Researcher: The target is a DUF5082 domain-containing protein from Bacillaceae. Its site is a helical surface where leucines lie beside charged residues, and the binder is an antibody Fv.

Target sequence: MADLTKILNLQTKLGTMRTQLGNTEDKIERLKKAKNALSTEQEMLHNHKARMNEPEIDGDAWRGNAASEHEDIRSELHVSYVAAQDRAEGMLSSIESEISNLQGEASRCLTSILTMETSLQTLRNRLST

Starting antibody: VH: QVQLQESGPGLVKPSETLSLTCTVSGFLDSLYLEHWVRQAPGKGLEWLGVIYVAGFTLYNTPFTSRLTISVDTSKNQFSLKLSSVTAADTAVYYCARESFTSLDHWGQGTLVTVSS VL: EIVLTQSPDFQSVTPKEKVTITCRASQSIYNLLHWYQQKPDQSPKLLIKHISRLQSGIPSRFSGSGSGTDFTLTINSLEAEDAATYYCQQSYGWPYTFGQGTKLEIK

Predicted starting complex, target first:
């Protein structure tokens, strides 16, 4: 009777812990998808930055004041792209750190599950003999 | 992306021991469980057992007296030995990896025939 | 042990039709029910985990639903490459068990 009650309690706790492990896995997968999407955005920002540095056509009417204003606008766009790249890099680092933390949580959860499964198997073997 | 590949003899005589190895192209890790599953010709999938890199094993009830699953972390391999085989043990044998809660990576499978 | 019973065992279907496969567990397995596809001479491939979470690279015409003991795999607008055997599998407890399989063929 005591062993049967222990078996039922372990089964319930195992079900809960396996559900928790699945939820942690789902979080990791969502973060991996976010990481991939952000990596694609960072690559697009890099390509836009490269195109901003392409040579201009020489010899037009832009020299005097118009050329100075064009340079100012170009400089502001460049700073904006660099800032966006820095934010993306910081977000990627944070995502990678959270994935690592969640993987550690998953490993600890799995170890606890295996410990309880060993106990459950021992109890079941006693009842079947 | 991890890959699993089964290897071993394709023909085993009755009463002898079936022995297979699964080679993992990545590494054996504390996040994963490694499984053996088999499928008799024309039949469904039958779960055989599981091993964890630290040595935990659990076998399906009909196989507890005949089945041994082991791991060699230095070779990134885990193995199956099934003793006292009969024709009923003829099947395709799969190794599979459990990432968290489901069997998300499978080997290509290897047919083992038990015949005189 | 937890028994999973699939229905139907076999189904011959016309392309573009909706296909429904059911899996019934002998006890509550919460959301720890997964679906696999196995094409002839191939290893099983995970389609859906936790009832309804579609795996990467699996077409959106596949979906899963259900709870507790009754689960459904749905294929909306069947394609020819979907001809295969489908298995449900529970990870609520060891021993892990599979349903007996549902074979889909194209008319």
């Amino acid at each position: 009777m005591a062993d049967l009650t222990k078996i039922l309690n372990l089964q319930t706790k195992l079900g809960t812990m396996r559900t928790q492990l699945g939820n942690t896995e789902d979080k990791i997968e969502r973060l991996k998808k976010a990481k991939n999407a952000l990596s694609t955005e960072q690559e697009m920002l890099h390509n836009h930055k490269a195109r901003m540095n392409e040579p201009e056509i020489d010899g037009d009417a832009w020299r005097g004041n118009a050329a100075s204003e064009h340079e100012d606008i170009r400089s502001e766009l460049h700073v904006s792209y660099v800032a966006a790249q820095d934010r993306a890099e910081g977000m990627l680092s944070s995502i990678e750190s959270e994935i690592s933390n969640l993987q550690g949580e998953a490993s600890r959860c799995l170890t606890s599950i295996l410990t309880m499964e060993t106990s459950l198997q021992t109890l079941r073997n006693r009842l079947s003999t | 992306q991890v890959q699993l590949q089964e290897s071993g003899p394709g023909l085993v005589k009755p009463s002898e021991t079936l022995s297979l190895t699964c080679t993992v192209s990545g590494f054996l890790d504390s996040l994963y469980l490694e499984h053996w599953v088999r499928q008799a010709p024309g039949k469904g999938l039958e779960w055989l057992g599981v091993i964890y890199v630290a040595g935990f094993t659990l076998y399906n009830t009909p196989f507890t007296s005949r089945l041994t699953i082991s791991v060699d972390t230095s070779k990134n391999q885990f193995s199956l030995k099934l003793s006292s085989v009969t024709a009923a043990d003829t099947a395709v044998y799969y190794c599979a990896r459990e990432s968290f809660t489901s069997l998300d990576h499978w080997g290509q499978g290897t047919l083992v025939t038990v015949s005189s | 042990e937890i028994v999973l019973t699939q229905s139907p065992d076999f189904q011959s279907v016309t392309p573009k039709e909706k296909v429904t496969i059911t899996c019934r567990a002998s006890q509550s397995i919460y959301n720890l029910l997964h679906w696999y596809q196995q094409k002839p001479d191939q290893s099983p491939k995970l389609l859906i985990k936790h009832i309804s979470r579609l795996q990467s690279g699996i077409p959106s015409r596949f979906s899963g639903s259900g709870s507790g003991t009754d689960f459904t795999l749905t294929i909306n607008s069947l394609e020819a490459e979907d001809a295969a055997t489908y298995y449900c599998q529970q990870s609520y407890g060891w021993p892990y068990t599979f349903g007996q399989g549902t074979k889909l063929e194209i008319k």

Modeller: The structures and binding effects here, however plausible, are computed rather than measured. H: and L: mark heavy- and light-chain residues, numbered sequentially along each chain, and target residues have no prefix. Each variant is made from the running best and compared with it.

Researcher: Could H:Thr101Asn with L:Lys49Arg weaken the interaction with the target?

Modeller: Yes, it is predicted to weaken it greatly. H:Thr101 in CDR-H3 rests on Leu21 and hydrogen-bonds to Glu25, while the framework's L:Lys49 forms a salt bridge with that glutamate. The variant cannot be placed reliably, perhaps because the longer side chains fit poorly around Glu25.

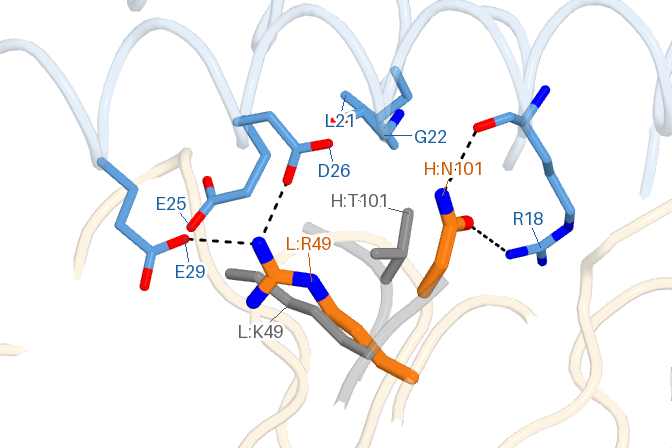
H:Thr101Asn and L:Lys49Arg near Leu21 and Glu25, with old side chains gray, new ones orange and target residues blue. These views use one predicted model apiece and draw its polar contacts as dashes; the description keeps to bonds found in a majority of the models.

Researcher: If the variant with H:Leu31Tyr, H:Phe100His and L:Lys49Tyr were made, would it lose grip?

Modeller: Yes, its modelled grip loosens sharply, leaving no trustworthy pose. H:Leu31 in CDR-H1 lies against Gln103, Ala106 and Ser107, and H:Phe100 against Leu21, Glu25 and Ala106. Histidine is less hydrophobic than phenylalanine and L:Tyr49 cannot form a salt bridge, but any of the three may be responsible.

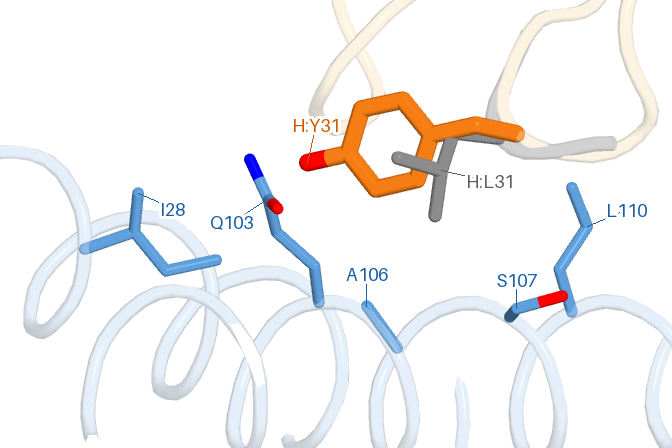
H:Leu31Tyr, overlaid on the earlier pose, beside Gln103, Ala106 and Ser107.

Researcher: Does H:Leu31Asp with L:Gly93Leu favour binding or disfavour it?

Modeller: It favours it in the predictions, and both mutations carry forward. H:Asp31 trades the leucine's packing for a hydrogen bond to Ser107. In CDR-L3, L:Leu93 reaches Gln11, where glycine has no side chain to offer, although L:Tyr92 loses its hydrogen bond to the Gln11 backbone. Either mutation could supply the gain.

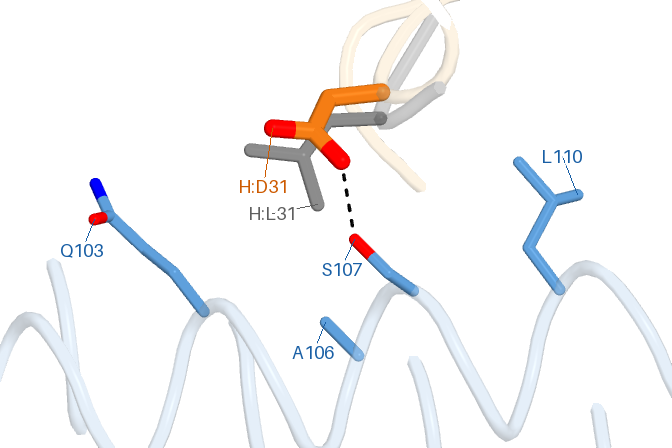
H:Leu31Asp with Gln103, Ala106, Ser107 and Leu110.

Researcher: Could H:Phe56Leu with L:Trp94Tyr weaken the interaction?

Modeller: Yes, weaker binding is expected. Both original rings, in CDR-H2 and CDR-L3, cover Leu114 and Glu117. H:Leu56 lets go of Glu117 and L:Tyr94 of Leu114. The smaller pair probably covers this patch less well, despite new contacts elsewhere.

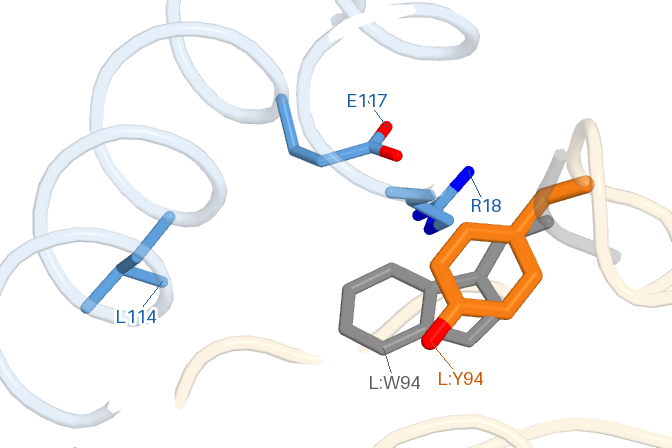
L:Trp94Tyr with Arg18, Leu114 and Glu117.

Researcher: Would a variant carrying H:Phe100Thr and L:Tyr92Met lose grip?

Modeller: Yes, its predicted grip is far looser. H:Phe100 spans Leu21, Glu25, Ile28 and Ala106, whereas threonine reaches only Glu25, and the hydrogen bonds from H:Asp31 and H:Thr101 disappear. L:Met92 keeps the Gly15 contact and adds a backbone hydrogen bond to Arg18, so the missing heavy-chain ring seems the likelier cause.

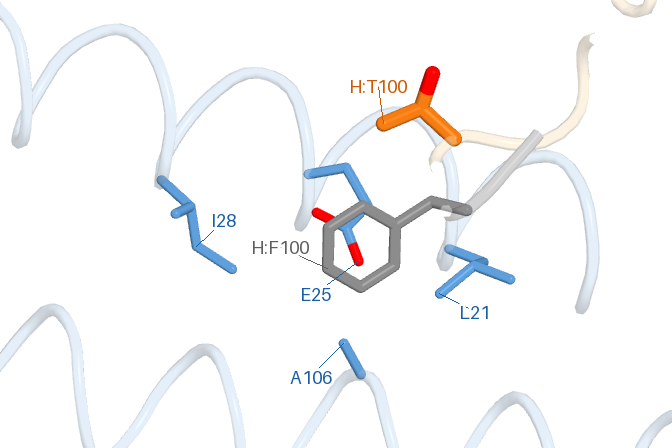
H:Phe100Thr among Leu21, Glu25, Ile28 and Ala106.

Researcher: Do L:Asn31Ile, L:Arg53Lys and L:Trp94Phe together favour binding or disfavour it?

Modeller: They favour it, as modelled, and all join the running best. In CDR-L1, L:Asn31 only grazes Thr19 and Asn23, while isoleucine settles on Gly22, where the absent side chain plausibly leaves room. However, L:Lys53 in CDR-L2 lacks arginine's salt bridges to Asp26 and Glu29, and L:Phe94 keeps Arg18 and Glu117 but loses Leu114. The contacts do not fully explain the gain.

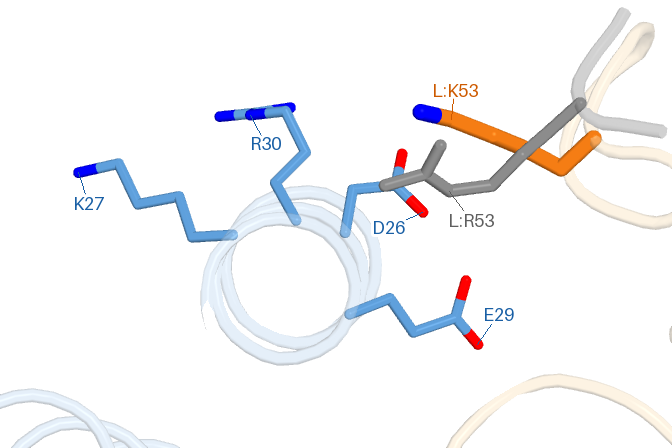
L:Arg53Lys near Asp26, Glu29 and Arg30.

Researcher: Could L:Leu93Ala with L:Tyr96Glu weaken the interaction?

Modeller: Yes, the computed interaction is far weaker, with no dependable pose. Alanine shortens the side chain touching Gln11, and glutamate replaces the CDR-L3 tyrosine that hydrogen-bonds to Arg18. An acid looks like a natural partner for arginine, but may lack the reach here.

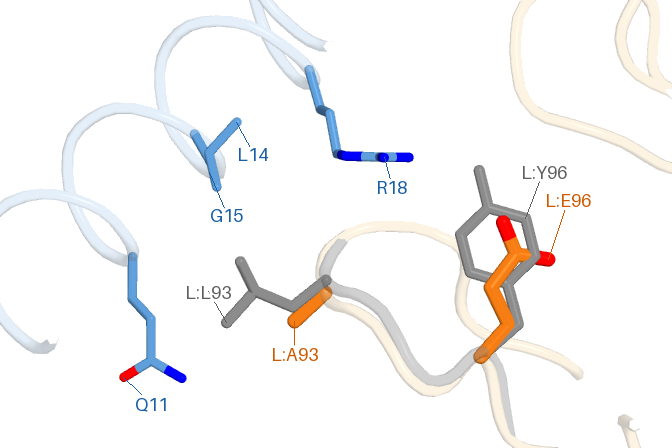
L:Leu93Ala and L:Tyr96Glu, overlaid on the earlier pose, near Gln11 and Arg18.

Researcher: If H:Ser99Gly and H:Phe100Ile were introduced, would the antibody lose grip?

Modeller: Yes, a large loss is predicted, and its placement becomes uncertain. H:Ser99 just brushes Glu25, while H:Phe100 now bridges Leu21, Ala106 and Leu110. Glycine may loosen the loop, and branched isoleucine may not fill the space of a flat ring.

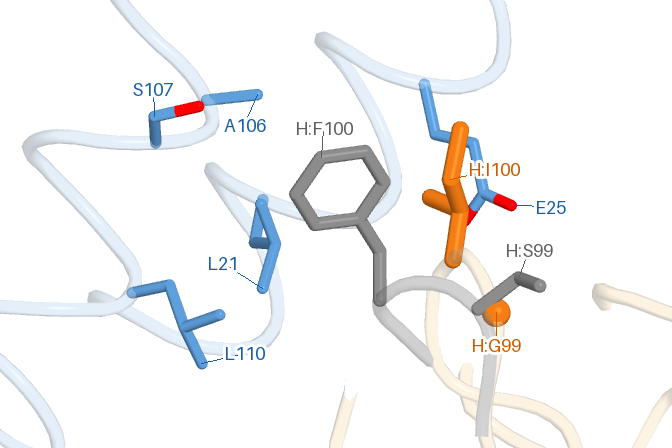
H:Phe100Ile and H:Ser99Gly, overlaid on the earlier pose, with Leu21, Glu25 and Leu110.

Researcher: Does H:Leu33Gln with H:Phe100Tyr favour binding or disfavour it?

Modeller: It is predicted to favour it, so both are kept. H:Tyr100 retains the ring's contacts and adds packing against Glu25, which may suit a ring with a polar tip. H:Gln33 in CDR-H1 gives up Leu114 and only skims Leu110. Meanwhile H:Asp31 gains Leu110, and H:Phe56 gains Thr118 and Gln121, so the benefit may be spread out and cannot be assigned to one mutation.

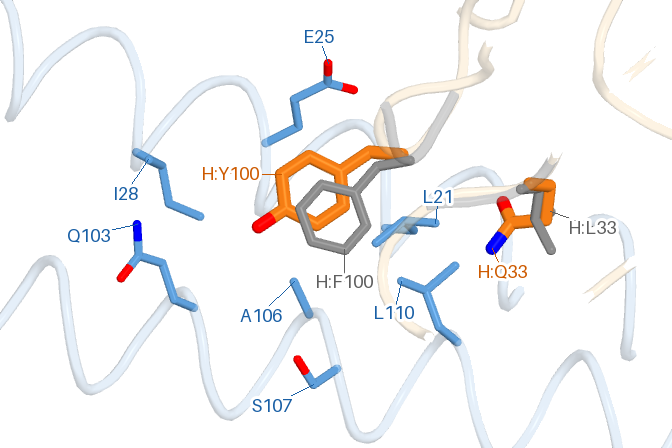
H:Phe100Tyr and H:Leu33Gln with Leu21, Glu25, Ala106 and Leu110.

Researcher: Could L:Tyr30Met with L:Tyr96Asp weaken the interaction?

Modeller: Yes, severely, according to the predictions. In the running best, these tyrosines only lightly touch Thr19 and Arg18, respectively. The variant sits differently, with L:Met30 near Asp86 and L:Asp96 in a salt bridge with Arg87. Such faint original contacts hardly explain the loss, though the rings may support their loops.

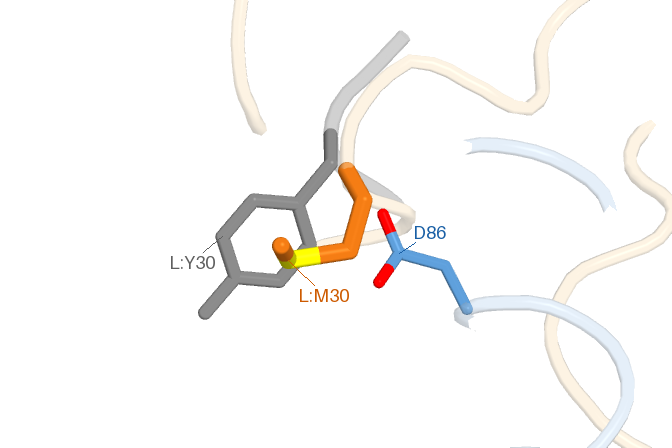
L:Tyr30Met near Asp86, with the old binder overlaid on the new pose.

Researcher: Would the variant with L:Tyr30Phe and L:Leu32Val lose grip?

Modeller: Yes, its expected grip is much weaker, and no clear pose emerges. Phenylalanine drops a hydroxyl from a residue that scarcely meets Thr19, while valine shortens the CDR-L1 side chain lying against Arg18. That packing may need leucine's length.

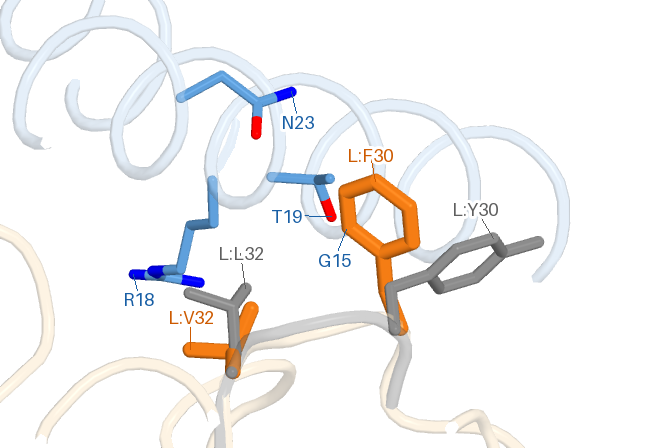
L:Leu32Val and L:Tyr30Phe, overlaid on the earlier pose, beside Arg18 and Thr19.

Researcher: Does H:Asp31Phe with L:Tyr96Trp favour binding or disfavour it?

Modeller: It disfavours it, as computed. H:Phe31 touches Ser107 and Leu110, but its side chain cannot make aspartate's hydrogen bond to the serine. L:Trp96 loses even the light contact with Arg18. Added bulk apparently does not replace these interactions.

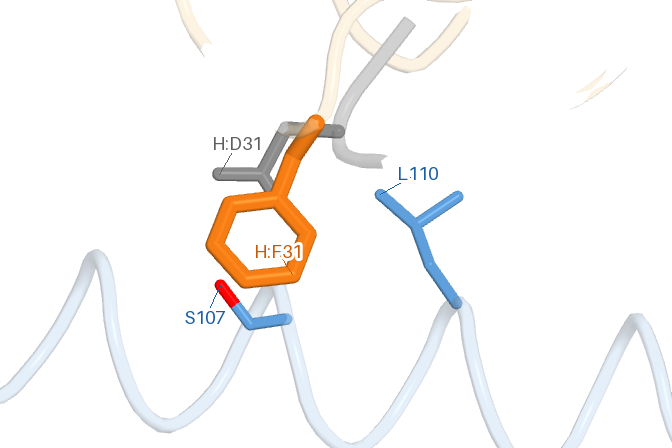
H:Asp31Phe beside Ser107 and Leu110.

Researcher: Could H:Val53Thr with L:Tyr92Phe weaken the interaction?

Modeller: Unlikely; predicted binding stays similar, and the running best is unchanged. Neither side chain at H:53 in CDR-H2 steadily meets the target. L:Phe92 covers Gly15 as tyrosine does, suggesting that the hydroxyl is dispensable.

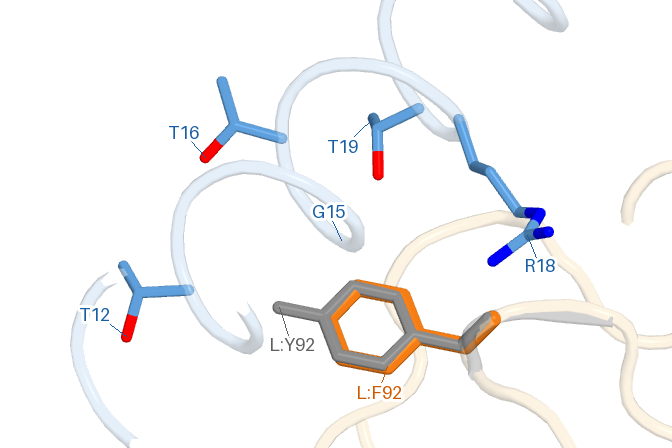
L:Tyr92Phe with Thr12, Gly15 and Arg18.

Researcher: If H:Asp31Gln, H:Ala54Phe and L:Tyr96Glu were combined, would the antibody lose grip?

Modeller: Yes, its modelled grip falls steeply, with no reliable placement. The variant replaces the aspartate bonded to Ser107, puts a large ring where alanine grazes Leu114, and again places an acid at L:96. Their effects cannot be separated.

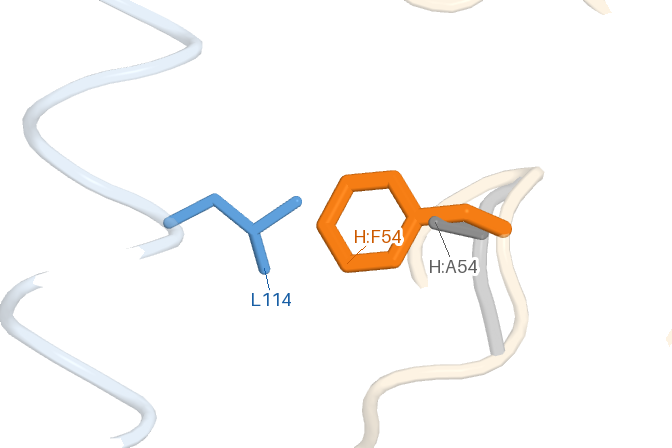
H:Ala54Phe, overlaid on the earlier pose, near Leu114.

Researcher: Does H:Tyr52Phe with H:Tyr100Val favour binding or disfavour it?

Modeller: It strongly disfavours it in the predictions, and the antibody shifts position. H:Tyr52 in CDR-H2 rests on Leu114, whereas H:Phe52 meets Met17, Ser112 and Met116. H:Val100 touches Lys6, away from the patch around Leu21 and Ala106. Losing the large ring at H:100 is again a plausible cause.

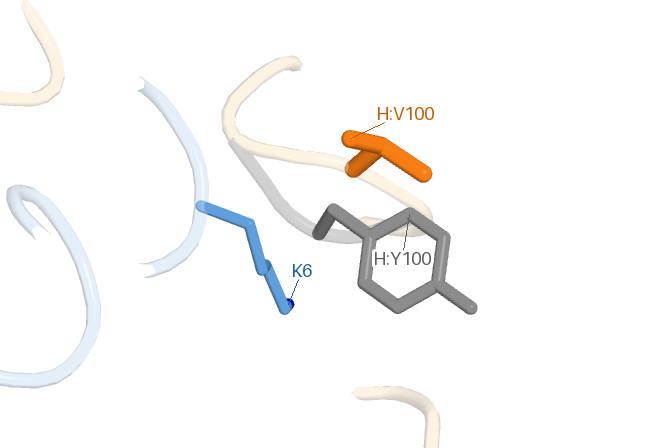
H:Tyr100Val near Lys6, with the old binder overlaid on the new pose.

Researcher: Which design is best overall?

Modeller: The one carrying H:Leu31Asp, H:Leu33Gln, H:Phe100Tyr, L:Asn31Ile, L:Arg53Lys, L:Gly93Leu and L:Trp94Phe. It is predicted to bind far better than the start, with a confidently modelled interface.

Final antibody: VH: QVQLQESGPGLVKPSETLSLTCTVSGFLDSDYQEHWVRQAPGKGLEWLGVIYVAGFTLYNTPFTSRLTISVDTSKNQFSLKLSSVTAADTAVYYCARESYTSLDHWGQGTLVTVSS VL: EIVLTQSPDFQSVTPKEKVTITCRASQSIYILLHWYQQKPDQSPKLLIKHISKLQSGIPSRFSGSGSGTDFTLTINSLEAEDAATYYCQQSYLFPYTFGQGTKLEIK

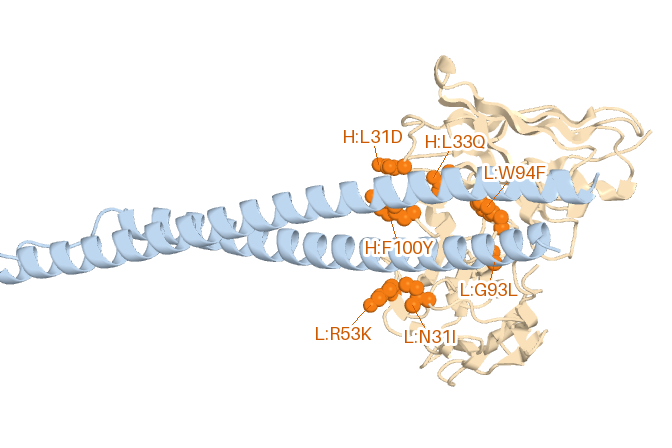
The whole final complex, with the target pale blue, the binder pale orange and side chains that differ from the start as orange spheres.

Researcher: What does this target want from a binder?

Modeller: The predictions favour a large aromatic, tyrosine or phenylalanine, at H:100, spanning Leu21, Ala106 and Leu110. Beside it, Glu25 takes hydrogen bonds from H:Thr101 and L:His50 and a salt bridge from L:Lys49. They also favour the rings of H:Tyr52, H:Phe56 and L:Phe94 around Leu114 and Glu117, and a short hydrogen-bond acceptor at H:31 facing Ser107. Along the light chain, aliphatic L:Ile31, L:Leu32 and L:Leu93 meet Gly22, Arg18 and Gln11, while either tyrosine or phenylalanine at L:92 covers Gly15.

They argue against smaller side chains at H:100, acids or tryptophan at L:96, shrinking L:Leu32 or H:Phe56, and replacing H:Thr101 or L:Lys49. Since every variant combines mutations, each of these single-position preferences remains an inference.